Designing a nanobody against ribonuclease P protein component 1

An exposed β-strand offers a binder backbone hydrogen bonds, but water already satisfies those groups, so a partner must also suit the side chains around them. On ribonuclease P protein component 1, such a strand lies among arginines and lysines, next to a partly nonpolar N-terminal loop. The problem is to accommodate backbone, charge and shape together.

Target sequence: MITPQNILRHELTGLDVRVEQAQNQYLNGISGLVVRETRHMVFVKTGTGVKKVAKKGVIFRFTLPSGKRVDVTGAVLDMAPEKRINMRIKR

Starting nanobody: QVQLQESGGGLVQAGGSLRLSCAASGHLDSTYWMGWFRQAPGKEREFVGAINPNGLIRSYADSVKDRFTISRDNAKNTVYLEMNNLKPEDTAVYYCAARREDGDSNLEEEEVDYWGQGTQVTVSS

Residues are numbered sequentially along each chain, not by an antibody scheme. Every structure and binding outcome described here is computed rather than measured.

In the starting model, binder residues Leu56, Arg58 and Tyr60, in and just after CDR2, pair backbone to backbone with target Thr73, Asp71 and Arg69. Binder Asp62, Asp66, Asp104 and Glu108 form salt bridges with target Arg69, Arg61, Arg9 and Lys68, respectively, and binder Trp33 rests against target Pro4 and Gln5. Each variant adds mutations to the running best, which is initially this design. All mutations are in the binder.

1. The R100Y+L107R form of the binder is predicted to grip the target less tightly. In CDR3, Arg100 sits near the like charge of target Arg91, and the backbone of Leu107 hydrogen-bonds to target Gln5. The variant removes one positive charge but adds another facing this basic surface. It has no reliable modelled placement, and the two effects cannot be separated.

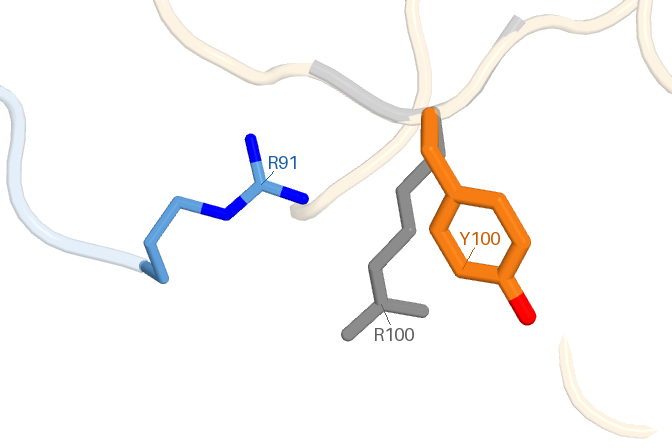
R100Y near target Arg91, overlaid on the earlier pose, with the old side chain gray, the new one orange and target residues blue, as in all close-ups. The close-ups each come from a single predicted structure, whose polar contacts are dashed; the discussion ignores those that don't recur across predictions.

2. The L56I+G103N variant's affinity is estimated to be lower than that of the running best. Leu56 lies against target Thr73 and Val76, while Gly103 in CDR3 only grazes target Gln5, Asn6, Ile89 and Arg91. Isoleucine changes the side chain's shape and asparagine restricts a flexible backbone. Either could matter, but the new geometry is too uncertain to tell.

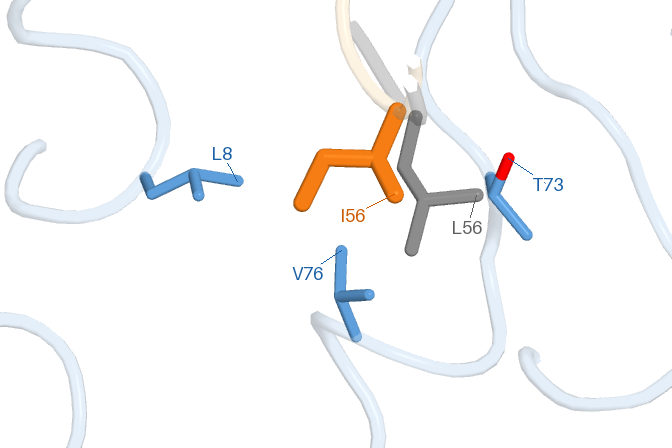
L56I with target Leu8, Thr73 and Val76.

3. The S105I variant is predicted to bind less strongly than the running best. Ser105 in CDR3 just brushes target Gln5, so little direct contact is at stake, yet the isoleucine version finds no dependable binding orientation. The larger side chain may fit this loop poorly, though the contacts do not show why.

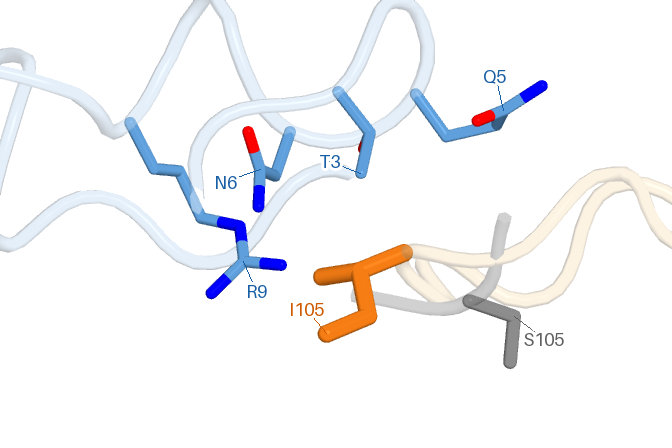
S105I with target Thr3, Gln5, Asn6 and Arg9.

4. Here R100W lowers predicted binding. Tryptophan removes the like-charge pairing with target Arg91, which looks helpful on paper, but the model cannot place the complex with confidence. A substitution changes size and shape as well as charge, and relief of repulsion is evidently not enough.

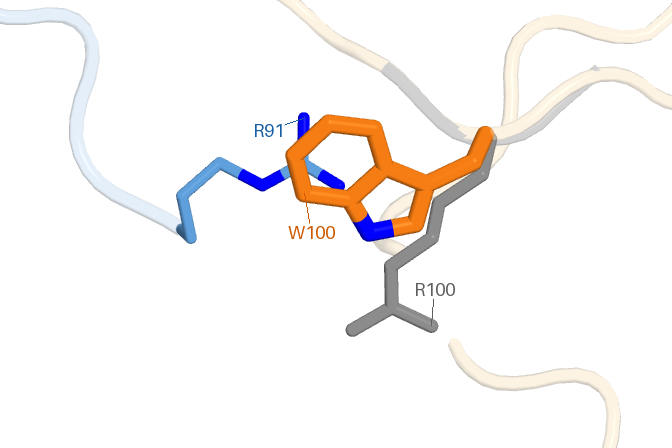
R100W near target Arg91, overlaid on the earlier pose.

5. The G103D form is predicted to grip the target about as tightly as the running best. Where glycine makes only glancing contact, aspartate lies against target Arg88 and Ile89 and hydrogen-bonds to the Ile89 backbone. The cost of taking a carboxylate out of water may offset these gains. The starting design remains the running best.

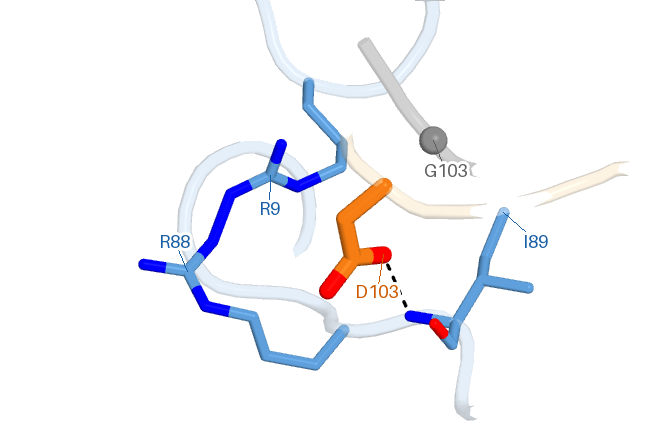
G103D with target Arg9, Arg88 and Ile89.

6. The L56F+R100M variant's affinity is estimated to be below that of the running best. Phenylalanine puts a broad ring where leucine meets target Thr73 and Val76, and methionine removes the charge near target Arg91. Crowding at the strand is plausible, but with paired mutations and no trustworthy structure, the cause stays open.

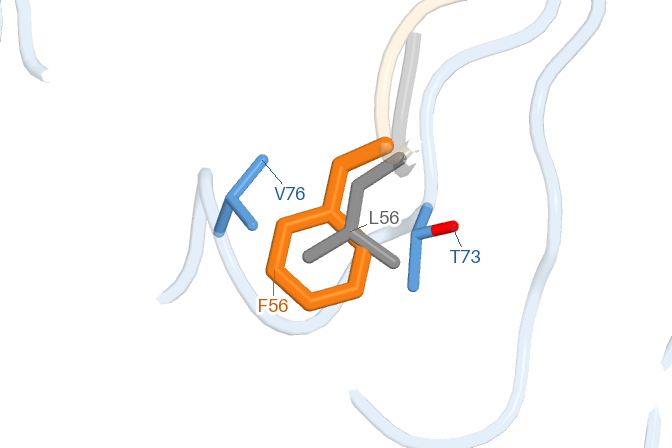
L56F with target Thr73 and Val76.

7. The P53G+L56T+N106E variant is predicted to bind more strongly and becomes the running best. Position 53 in CDR2 has no steady target contact before or after. Thr56 keeps leucine's backbone pairing with target Thr73 and its packing against Thr73 and Val76, though an additional hydrogen bond to Thr73 drops out. Glu106 in CDR3 retains asparagine's contact with target Thr3 and adds a salt bridge to target Lys68. Elsewhere, the backbone of binder Asp104 gains a hydrogen bond to Thr3, while binder Ile57 and Ser59 lose contact with target Val72 and Val70. The salt bridge is an attractive explanation, but no mutation is tested alone.

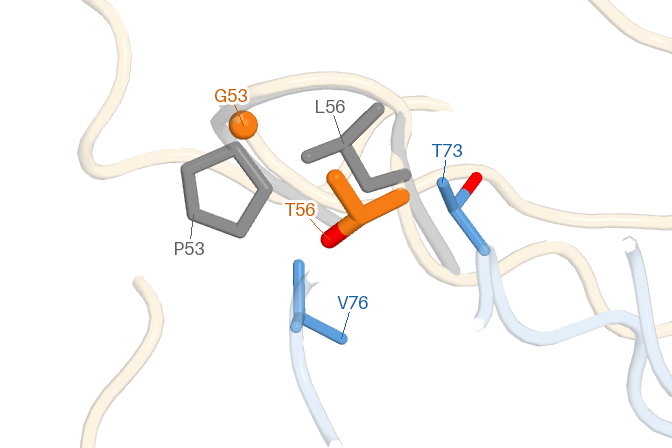
L56T and P53G with target Thr73 and Val76.

8. Here T56E+I57F sharply lowers predicted binding. Thr56 sits against target Thr73 and Val76, and its CDR2 neighbour Ile57 against target Leu8. A charge beside valine and a bulky ring beside leucine could each disturb the strand pairing. No credible arrangement emerges to distinguish them.

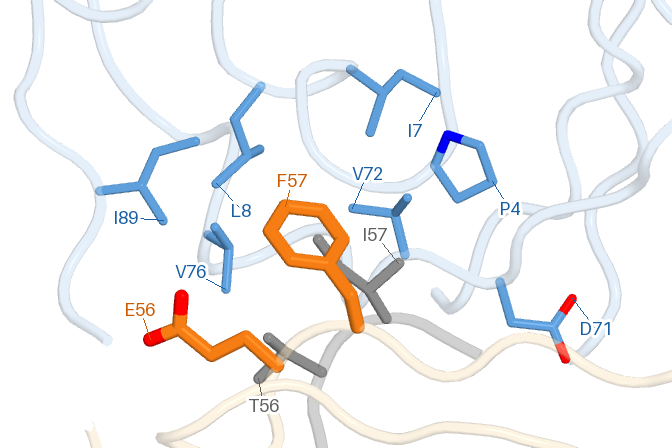
I57F and T56E with target Pro4, Ile7, Leu8, Asp71, Val72, Val76 and Ile89.

9. The S105V+L107F form is predicted to grip the target more tightly, and both mutations are carried forward. These CDR3 positions only skim target Gln5 before and after, and the hydrogen bond from binder Asp104 to target Thr3 disappears. The contacts therefore do not explain the gain. Valine is accepted in this combination although isoleucine alone fared worse, so size or context may matter at 105.

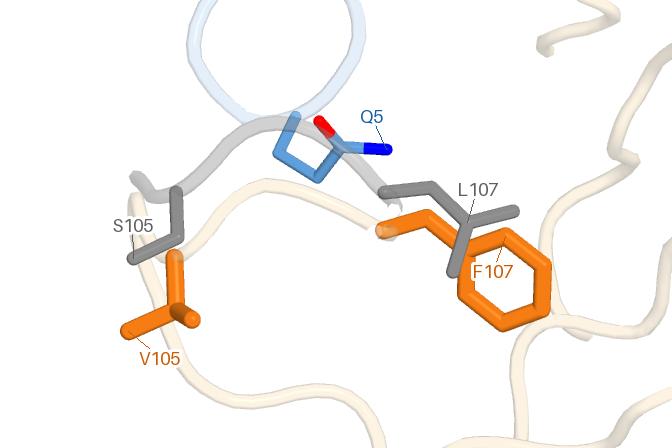
L107F and S105V with target Gln5.

10. The E109A variant's affinity is estimated to be far lower than that of the running best. Glu109 in CDR3 has no steady contact with the target, yet alanine leaves the binder's position unresolved. No lost interaction accounts for this, and any effect through the loop's shape is conjecture.

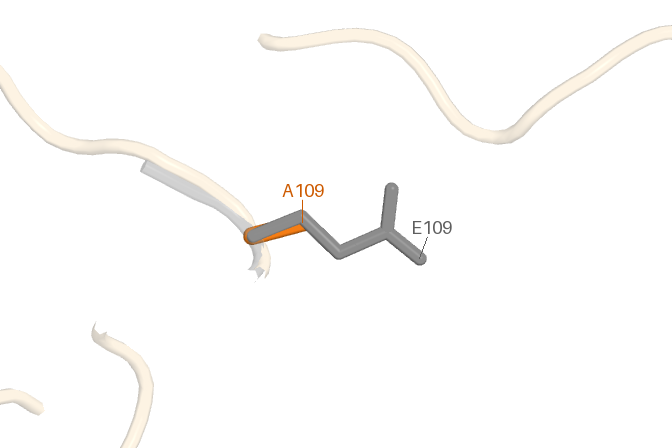
E109A overlaid on the earlier pose, with no target residue close enough to draw.

11. The G103K variant is predicted to bind more strongly and takes over as the running best. Glycine lightly touches target Gln5, Ile89 and Lys90, whereas lysine grazes only Gln5. Neither contacts nor charge explain an improvement beside this basic surface. Replacing glycine may favor a useful loop conformation, although the neutral result with aspartate shows that replacement alone is no guarantee.

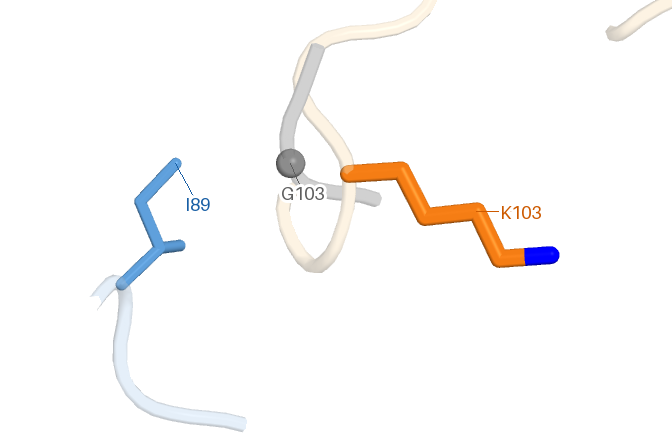
G103K with target Ile89.

12. Here R100Y, now on its own, lowers predicted binding. Arg100 has no steady target contact in the running best, and tyrosine makes only a faint one with target Arg91. As with tryptophan, an aromatic ring is a poorer choice than arginine. Perhaps arginine supports CDR3 itself, since its target contacts offer no explanation.

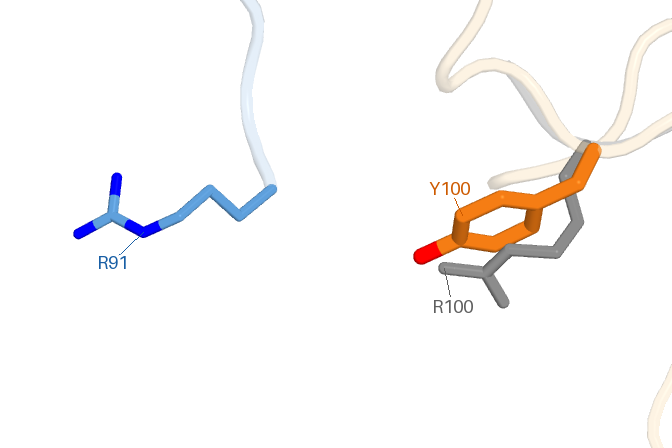
R100Y with target Arg91.

13. The R58H form is predicted to grip the target less tightly. Arg58 in CDR2 pairs with the backbone of target Asp71 and also packs against that residue. Histidine keeps the backbone hydrogen bond but loses the packing. A long, positive side chain probably complements the aspartate better than a short, mostly neutral one.

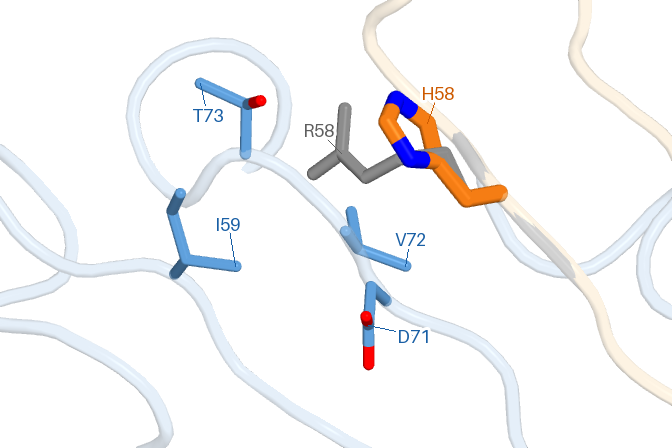
R58H with target Ile59, Asp71, Val72 and Thr73.

14. The R58E variant's affinity is estimated to be much lower than that of the running best. Glutamate brings negative charge to the position paired with target Asp71, and no convincing complex is obtained. Repulsion would fit both this result and the milder loss with histidine. Even on a basic target, the nearest neighbour can decide which charge suits.

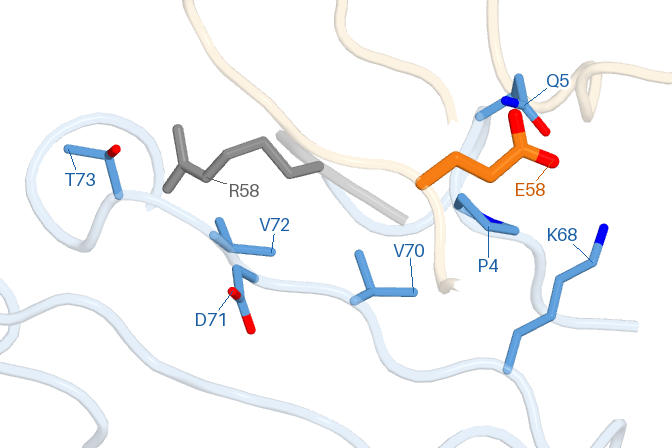
R58E overlaid on the earlier pose, with target Pro4, Gln5, Lys68, Val70, Asp71, Val72 and Thr73.

15. The K103P variant is predicted to bind more strongly, making it the running best. Lysine hardly reaches target Gln5, but proline nestles against target Asn6, Arg9 and Ile89. Its compact ring probably supplies packing while stiffening CDR3. The gain comes despite loss of the salt bridge between binder Glu106 and target Lys68.

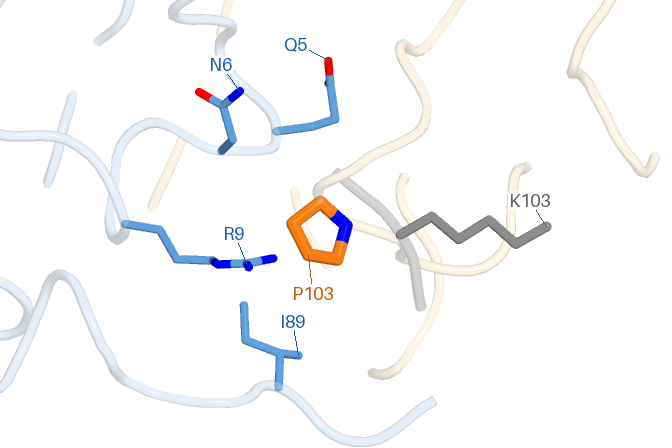
K103P with target Gln5, Asn6, Arg9 and Ile89.

16. Here T56G lowers predicted binding. Glycine preserves the backbone pairing with target Thr73, but gives up the packing against Thr73 and Val76 and the additional Thr73 hydrogen bond, which the running best has regained. Binder Arg58 gains a hydrogen bond to Thr73, and the Glu106 salt bridge returns. However, binder Phe47 loses contact with target Lys68, and binder Tyr60 loses its pairing with target Arg69. A side chain at 56 seems to help seat the whole strand.

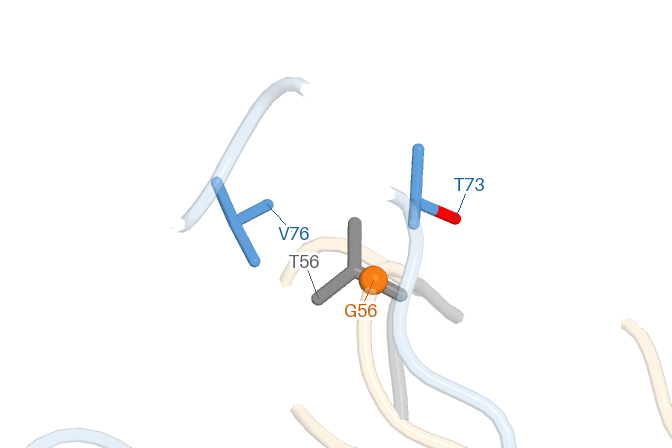
T56G with target Thr73 and Val76.

17. The I57Y+R100L form is predicted to grip the target far less tightly. Tyrosine replaces the isoleucine resting against target Leu8, while leucine replaces an arginine with no steady target contact. The binding geometry becomes uncertain. Both aromatic substitutions at 57 accompany large losses, suggesting limited room, but neither is tested alone.

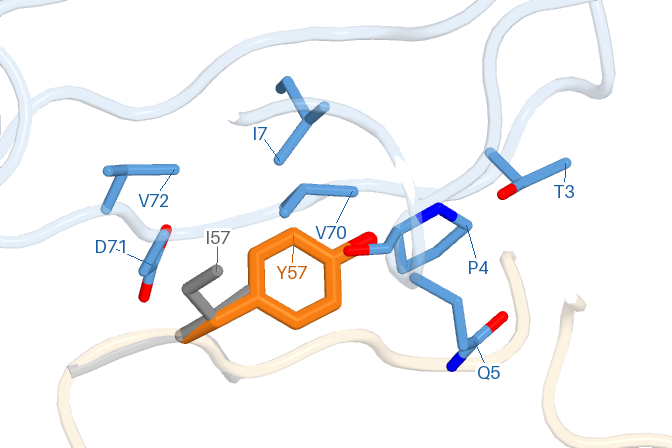
I57Y overlaid on the earlier pose, with target Thr3, Pro4, Gln5, Ile7, Val70, Asp71 and Val72.

18. The G55I+E109V variant's affinity is estimated to be higher than that of the running best, and both mutations are kept. Gly55 in CDR2 has no steady contact, and isoleucine only just reaches target Thr73. Position 109 stays away from the target, while binder Glu106 regains its salt bridge to target Lys68. The benefit may be indirect and cannot be assigned to either mutation. Glutamate at 109 is evidently dispensable in this setting, despite the alanine result.

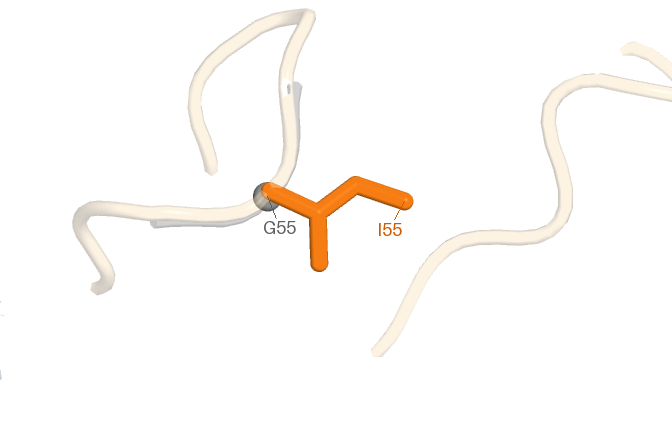
G55I, with no target residue close enough to draw.

The overall best is this last variant, which is predicted to bind far better than the starting design. Relative to the start, it carries P53G+G55I+L56T+G103P+S105V+N106E+L107F+E109V, and its interface is modelled with confidence.

Final sequence: QVQLQESGGGLVQAGGSLRLSCAASGHLDSTYWMGWFRQAPGKEREFVGAINGNITIRSYADSVKDRFTISRDNAKNTVYLEMNNLKPEDTAVYYCAARREDPDVEFEVEEVDYWGQGTQVTVSS

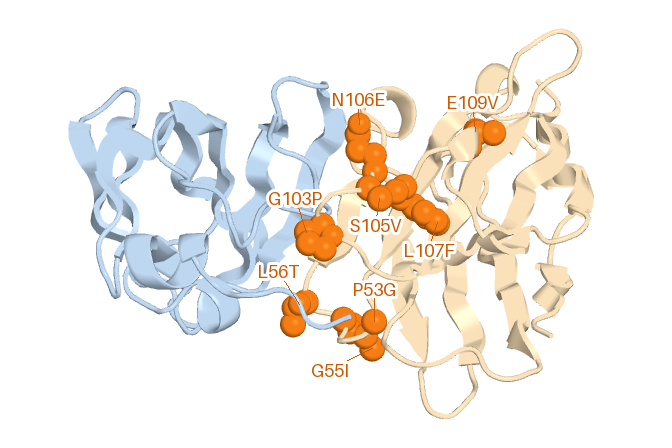
The final complex, with the target pale blue, the binder pale orange and side chains that differ from the start shown as orange spheres.

The predictions favor a binder that pairs its backbone at 56, 58 and 60 with target Thr73, Asp71 and Arg69, and supports that pairing with well-fitting side chains. These are a modest one such as threonine at 56 against target Thr73 and Val76, isoleucine at 57 against target Leu8, and arginine at 58 opposite Asp71. Binder Trp33 and Ser59 cover target Pro4, and binder Phe47 meets target Lys68, though these binder positions are never varied.

Around the strand, the favored model places acids next to the target's bases: binder Asp62 and Asp66 at Arg69, Asp66 also at Arg61, and Glu106 and Glu108 at Lys68. In CDR3, the predictions prefer proline at 103, against target Asn6 and Ile89, and retain arginine at 100 despite nearby target Arg91. The backbone of binder Phe107 hydrogen-bonds to target Gln5.

They disfavor glycine at 56, histidine and especially glutamate at 58, aromatic rings at 100, isoleucine at 105 and alanine at 109. Bulk or negative charge at 56 and aromatic rings at 57 also look unfavorable, although that evidence comes only from combined mutations.